The target is a bacterial DNA-binding transcriptional regulator of the MerR family.

Target sequence: MRIAELESRTGLGRHALRFYEREGLLTGVRRGANNYRDYPESAVRDATLLQQLQSLGFSLKEIGEVLAAMRAKSIDCAQGALLMAQKRAAVDAQIAQLRQVSKVLAREQQRLQERAAQHLQSKTPTPASASGPGPGSNRPR

Starting minibinder: SSAPVEEAASLVIAFMKTNPTKESTRAFLRKIREAAAKMSESDKAEMRKFMVFAIDFYSKNNHLYSNRTKNSLFNVYDILEGEDDEDDDDQ

Co-folded model of the target and the binder:
């Protein structure tokens, strides 16, 4: 099939499809009579799986290993489930790390807000109407 | 030579830090084509390795990047491969 049909059937753009071919992730591409790319039917399945794995955060190396295993007919549902569980565990670890960063940011936000409140309290403004900070905030806790 | 490679890599890094528009994407790709025109084949090979790294980085961080950013990185790689006009006649 021509690249336009592969784009339509996979939803991938031509630049992505060319990248995957040149990096060896899509295989079996031949040159037609007019030297244009002729994609095999297997390219639809491979590109669709590649897109799904990439959207799930799999690396190009991991995707290459899956596609190679599929071509060798050495992958089954149990192996696929194990790969998803391993990726999920890695994502859960990243979520835990980001939650710790959020906690640190929340403490720093509170500390800075308290320092700002202390600064306003130590600024005992005189009742000079033209030079003071906003009147309603002069006595924060 | 590393000067045009450093220029192109810096453009890619800066572009990945933005939320690009259609206009900023067009300007980015124009600058990439200008830098690529100065590259030797050795420079292009080095820059292609950088683009594989950049594309793999976005894959691992998929939720940090817009589709416009992602598609533009693939376009940079295609620019570095030069024109394959025989394959683009249907494009």
């Amino acid at each position: 099939m021509r690249i336009a049909e592969l784009e339509s059937r996979t939803g991938l753009g031509r630049h992505a499809l060319r990248f995957y071919e040149r990096e060896g992730l899509l295989t079996g591409v031949r040159r037609g009579a007019n030297n244009y790319r002729d994609y095999p039917e297997s390219a639809v399945r491979d590109a669709t799986l590649l897109q799904q794995l990439q959207s799930l955060g799999f690396s190009l190396k991991e995707i290459g290993e899956v596609l190679a295993a599929m071509r060798a007919k050495s992958i089954d549902c149990a192996q696929g489930a194990l790969l998803m569980a391993q990726k999920r565990a890695a994502v859960d670890a990243q979520i835990a790390q980001l939650r710790q960063v959020s906690k640190v940011l929340a403490r720093e936000q509170q500390r800075l807000q308290e320092r700002a409140a202390q600064h306003l309290q130590s600024k005992t403004p005189t009742p000079a109407s033209a030079s003071g900070p906003g009147p309603g905030s002069n006595r924060p806790r | 030579s590393s000067a045009p490679v450093e220029e192109a890599a810096s453009l890619v890094i800066a572009f990945m830090k933005t939320n690009p528009t259609k206009e900023s994407t067009r300007a980015f790709l124009r600058k990439i084509r200008e830098a690529a025109a100065k590259m030797s084949e050795s420079d292009k090979a080095e820059m292609r390795k950088f683009m594989v790294f950049a594309i793999d980085f976005y894959s691992k961080n998929n939720h940090l990047y817009s589709n416009r950013t992602k598609n533009s990185l693939f376009n940079v790689y295609d620019i570095l491969e030069g024109e394959d006009d025989e394959d683009d006649d249907d494009q």

All structures and outcomes here are model predictions, untested by experiment.

## Mutant 1: E81M

Problem: What does E81M do in the binder's fourth helix?

Solution: It is predicted to leave binding about unchanged, so it is not kept. Met81 still lies against the target's Arg22 but cannot form the salt bridge that Glu81 makes. Nonpolar contact may make up the difference.

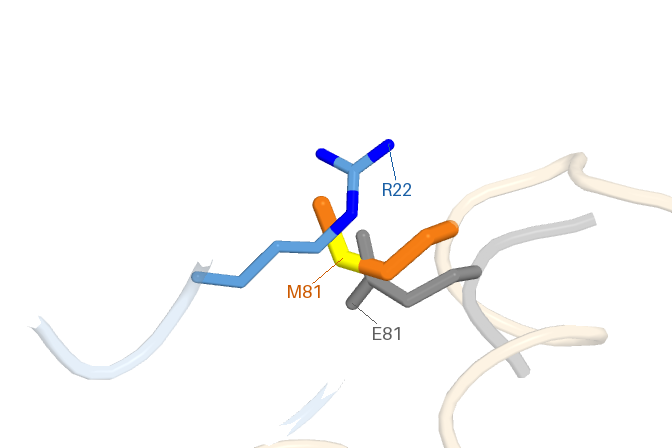
E81M beside target Arg22, with the old side chain gray, the new one orange and the target's residues blue. These views use one predicted model apiece and draw its polar contacts as dashes; the text goes by what most predictions agree on, which may be fewer bonds.

## Mutant 2: E86Y

Problem: How does E86Y, in the binder's acidic tail, fare?

Solution: Predicted binding holds steady, and the starting design stays. Glu86 has no lasting target contact, and Tyr86 only grazes the target's Asn35. The binder's Glu81 also loses its salt bridge to target Arg22, at no evident cost.

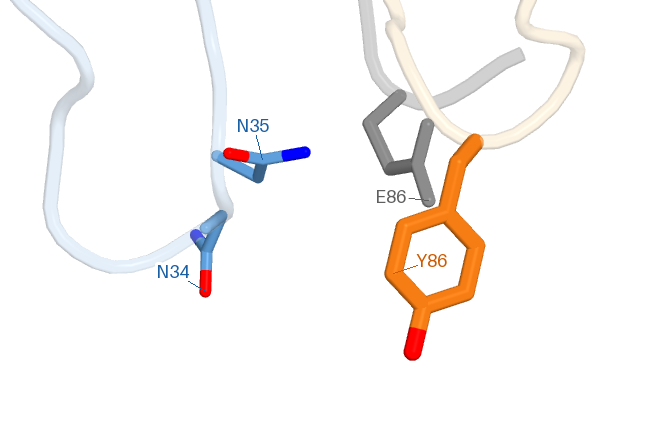
E86Y with target Asn34 and Asn35.

## Mutant 3: E86D

Problem: What if E86D shortens that side chain instead?

Solution: No real change in binding is predicted, and the mutation is dropped. Both acids carry the same charge, and neither stays in touch with the target.

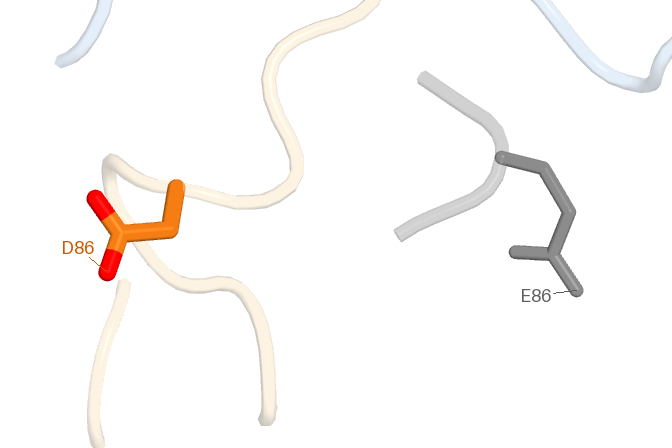
E86D, with the old binder laid onto the new pose and no target residue near enough to draw.

## Mutant 4: E81R

Problem: What follows from reversing a charge with E81R?

Solution: This is predicted to diminish binding and is discarded. Arg81 still touches the target's Arg22, but the salt bridge is gone and its positive charge sits near target Arg18 and Arg37, which probably repel it.

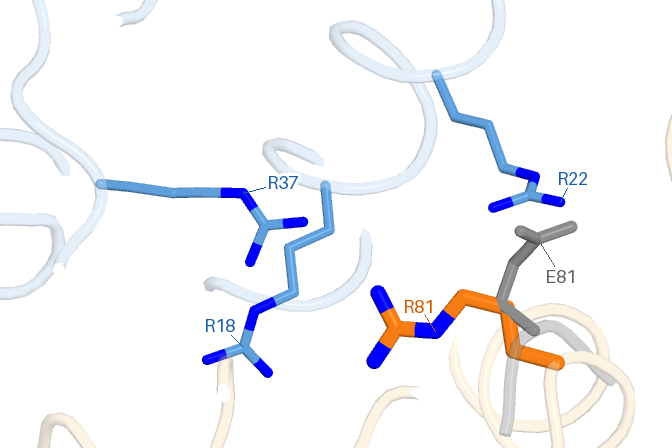
E81R with target Arg18, Arg22 and Arg37.

## Mutant 5: E81Y

Problem: How does an aromatic ring, E81Y, do here?

Solution: It is predicted to boost binding and becomes the running best. Tyr81 gives up the salt bridge but rests against the target's Arg22. A flat, electron-rich ring can pair well with arginine, which may be why it outdoes methionine.

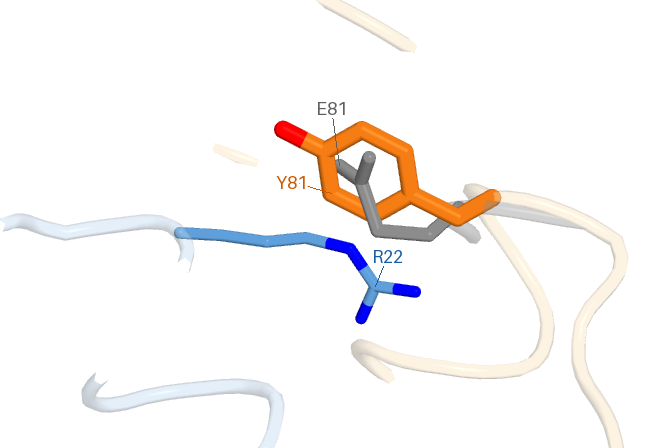
E81Y beside target Arg22.

## Mutant 6: F74D

Problem: What does F74D, also in helix 4, do to the new running best?

Solution: The mutation is predicted to diminish binding, so Phe74 stays. Its ring covers the target's His15, Ala16, Phe19 and Tyr20, whereas Asp74 reaches only His15 and Ala16. A small, charged group seems ill suited to this largely nonpolar patch. Binder Val52 also loses touch with target Phe19.

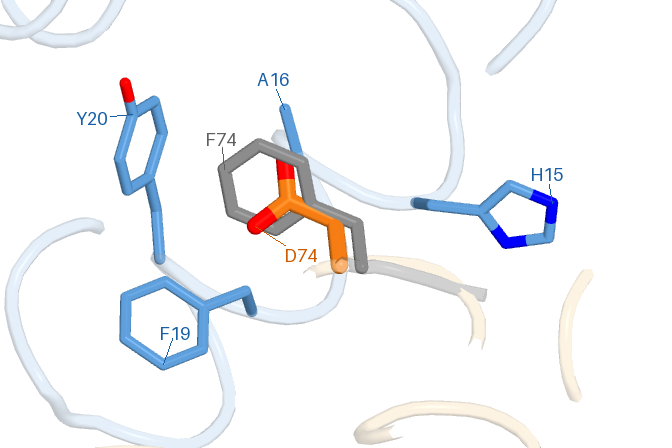
F74D with target His15, Ala16, Phe19 and Tyr20.

## Mutant 7: E86D

Problem: Does E86D behave differently with Tyr81 in the binder?

Solution: Predicted binding is again about level, and Glu86 stays. In this design Glu86 forms a salt bridge with the target's Arg18, which Asp86 loses, so that pairing appears dispensable.

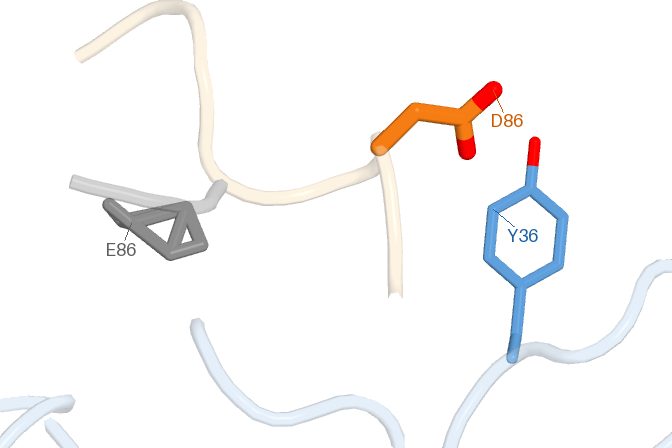
E86D near target Tyr36, with the old binder laid onto the new pose.

## Mutant 8: D78K

Problem: What happens with D78K in helix 4?

Solution: It is predicted to diminish binding sharply and is rejected. Asp78 hydrogen-bonds to the target's His15 and forms salt bridges with Arg18 and Arg22. Lys78 merely touches His15, and its positive charge is likely unwelcome beside those arginines. Binder Glu83 also loses its bridges to target Arg22 and Arg37.

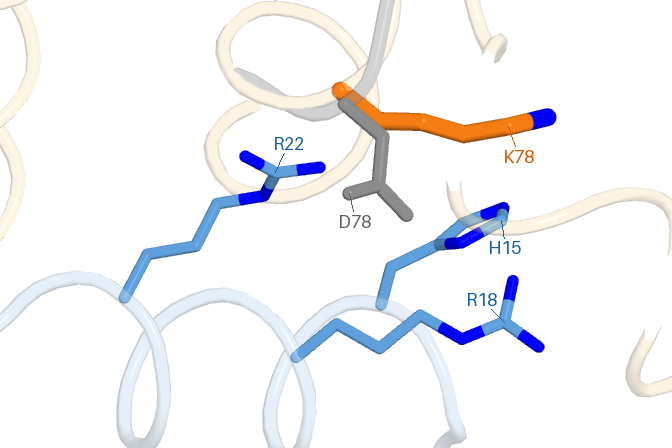
D78K with target His15, Arg18 and Arg22.

## Mutant 9: D85S

Problem: Does removing a tail charge with D85S matter?

Solution: Binding is predicted to stay much the same, so Asp85 remains. Neither side chain holds a steady target contact in this design.

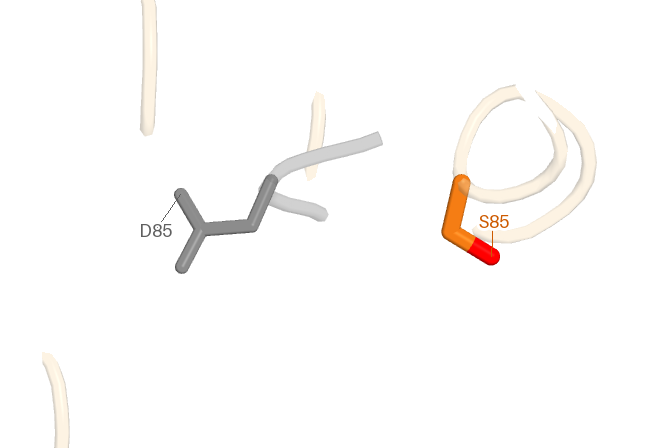
D85S, with the old binder laid onto the new pose and no target residue within drawing range.

## Mutant 10: D87E

Problem: What about lengthening a tail acid with D87E?

Solution: The predicted effect on binding is negligible, and the running best stands. Asp87 only brushes the target's Arg18, while Glu87 finds no steady partner. The binder's pose shifts without apparent benefit.

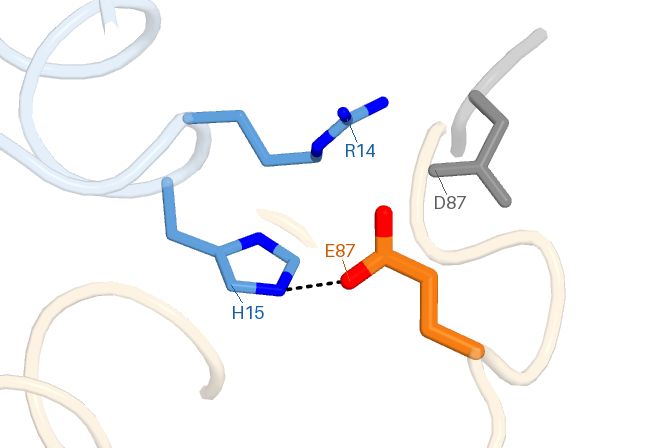
D87E near target Arg14 and His15, with the old binder laid onto the new pose.

## Mutant 11: Q91L

Problem: What does Q91L do at the binder's last residue?

Solution: It is predicted to make little difference to binding and is set aside. Neither residue settles on the target. Binder Glu83 loses its salt bridges to target Arg22 and Arg37, suggesting that these too are expendable.

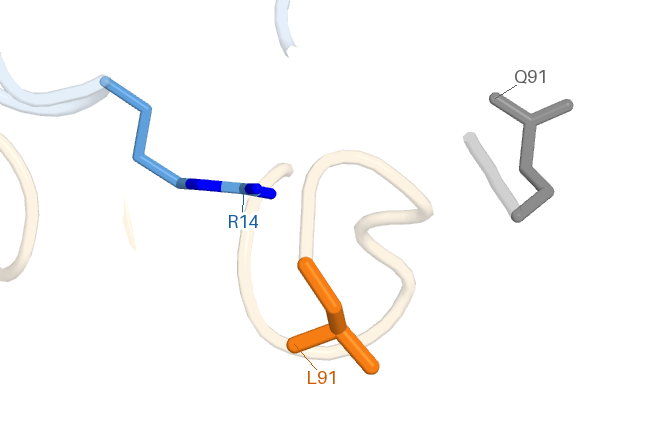
Q91L near target Arg14, with the old binder laid onto the new pose.

## Mutant 12: D56Q

Problem: How does D56Q, in the binder's third helix, fare?

Solution: It is predicted to diminish binding greatly, so Asp56 stays. The aspartate sits against the target's Leu60 and hydrogen-bonds to its backbone, an anchor that may need a short, charged acceptor. The mutant cannot be placed reliably on the target, so the contacts of Gln56 are unknown.

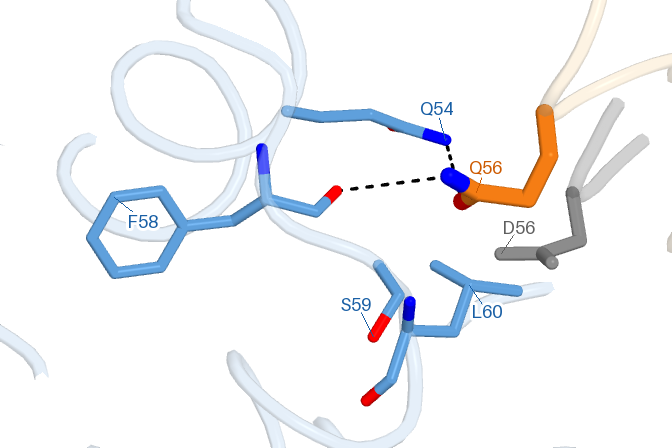
D56Q with target Gln54, Phe58, Ser59 and Leu60.

## Mutant 13: K60Q

Problem: What comes of K60Q, one helical turn further along?

Solution: This mutant is predicted to boost binding and takes over as the running best. Gln60 touches the target's Ser59 just as Lys60 does, so the local contact does not explain the gain. Shedding a positive charge may help against an arginine-rich target. The tail also rearranges: binder Glu83 loses its bridges, while Asp85 engages target Arg22 and Arg37, and Asp88 pairs with target Arg2.

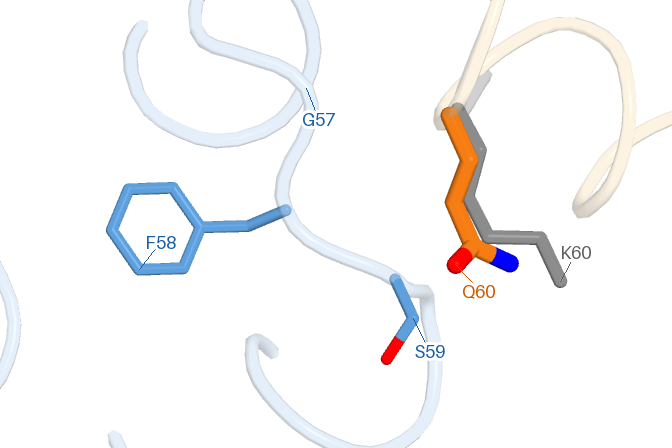
K60Q with target Gly57, Phe58 and Ser59.

## Mutant 14: V52M

Problem: With Gln60 and Tyr81 in the binder, what does V52M do in helix 3?

Solution: It is predicted to diminish binding steeply and is not kept. Met52 touches the target's Phe19 and Glu23 just as Val52 does, but the longer chain may fit less snugly. In the tail, binder Asp85 loses contacts while Asp89 gains some, leaving the cause uncertain.

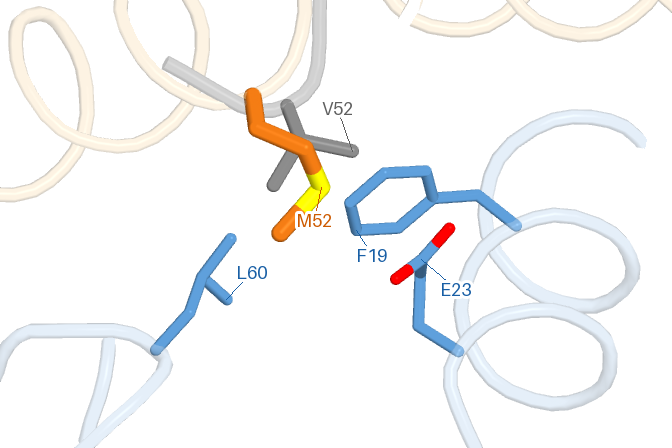
V52M with target Phe19, Glu23 and Leu60.

## Mutant 15: Y77F

Problem: What is the effect of removing a hydroxyl from helix 4 with Y77F?

Solution: The change is predicted to diminish binding, so Tyr77 stays. Phe77 still lies against the target's Phe19 and Arg22 but cannot make tyrosine's hydrogen bond to Glu23. That is the likeliest cause, though binder Asp85 also changes partners.

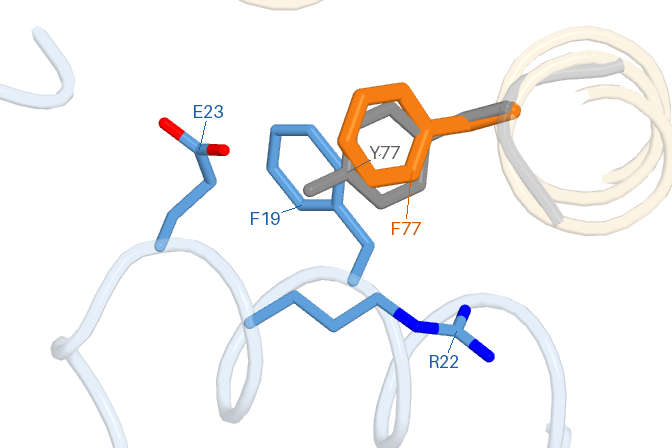
Y77F with target Phe19, Arg22 and Glu23.

## Mutant 16: D87F

Problem: How does D87F fare in the tail?

Solution: It is predicted to diminish binding and is dropped. In the running best, Asp87 now forms salt bridges with the target's Arg18 and Arg37 and hydrogen-bonds to the Arg37 backbone. Phe87 only skims target Tyr36. An acid seems the better match for this basic patch.

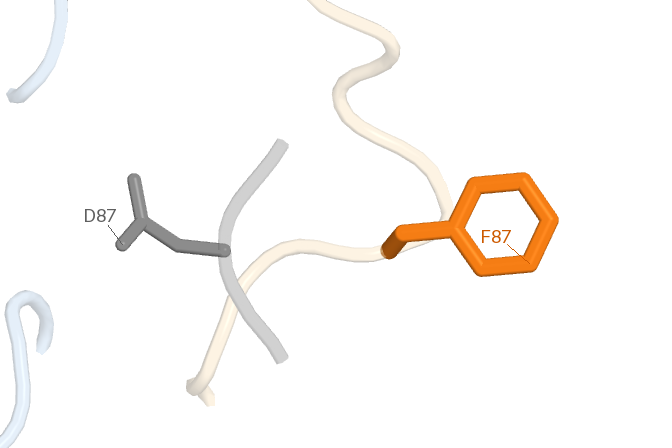
D87F, with the old binder laid onto the new pose and no target residue close enough to show.

## Mutant 17: Y81D

Problem: What if Y81D returns an acid to helix 4?

Solution: Predicted binding is greatly diminished, and Tyr81 stays. Asp81 touches the target's Arg22 and even forms a salt bridge with it, while binder Asp85 loses its own bridge to that arginine. The ring's broad contact appears to be worth more than a charge here.

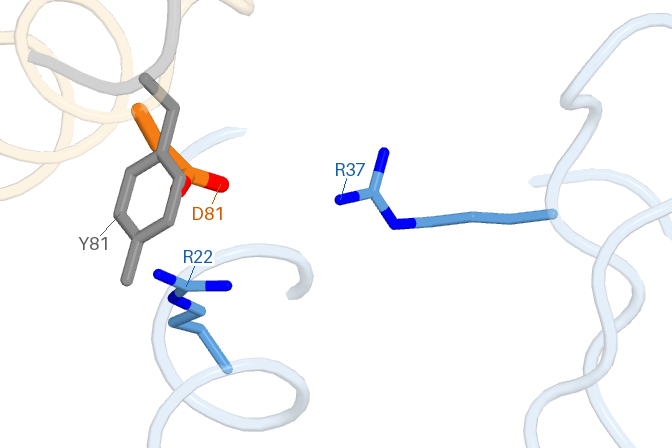
Y81D with target Arg22 and Arg37.

## Mutant 18: F74M

Problem: What does F74M, which keeps this helix 4 position nonpolar, do?

Solution: It is predicted to diminish binding, so Phe74 is retained. Met74 reaches the same target residues, His15, Ala16, Phe19 and Tyr20, but a flexible chain may fill the patch less well than a ring. Binder Ser59 also loses its hydrogen bond to the backbone of target Phe58.

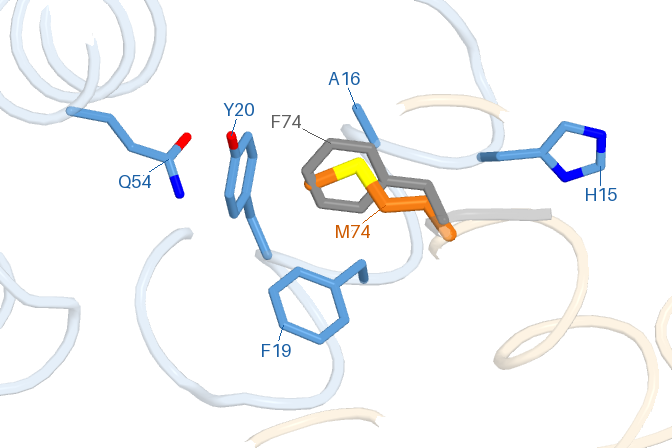
F74M with target His15, Ala16, Phe19, Tyr20 and Gln54.

## What the target wants

The best design is K60Q+E81Y, which is predicted to boost binding greatly over the start.

Final sequence: SSAPVEEAASLVIAFMKTNPTKESTRAFLRKIREAAAKMSESDKAEMRKFMVFAIDFYSQNNHLYSNRTKNSLFNVYDILYGEDDEDDDDQ

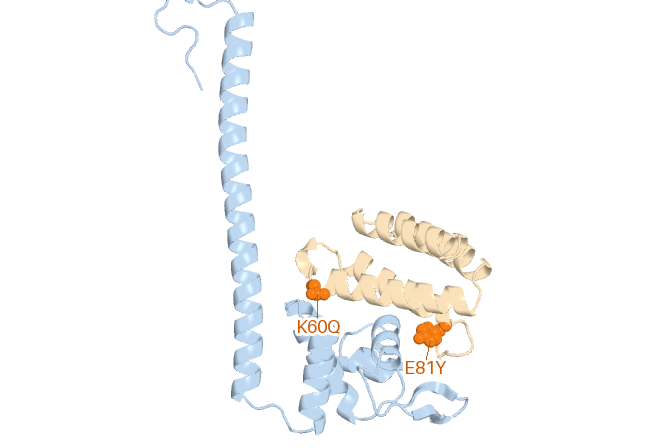
The final complex, with the target pale blue, the binder pale orange and the side chains that differ from the start as orange spheres.

The predictions favor an interface carried by binder helices 3 and 4. Around the target's Phe19, they favor a compact Val52, an aromatic Phe74 and a Tyr77 whose hydroxyl reaches target Glu23. They also favor the short acid Asp56 at the backbone of target Leu60, with a neutral Gln60 nearby on the binder.

Facing the target's Arg18 and Arg22, the preferred binder residues are an acid at 78 and tyrosine at 81. The acidic tail meets further arginines, with Asp87 useful in the final design, though its pairings shift readily and several seem dispensable.

The predictions argue against positive charge at binder positions 78 and 81, aspartate or methionine in place of Phe74, aspartate in place of Tyr81, and longer side chains at 52 and 56.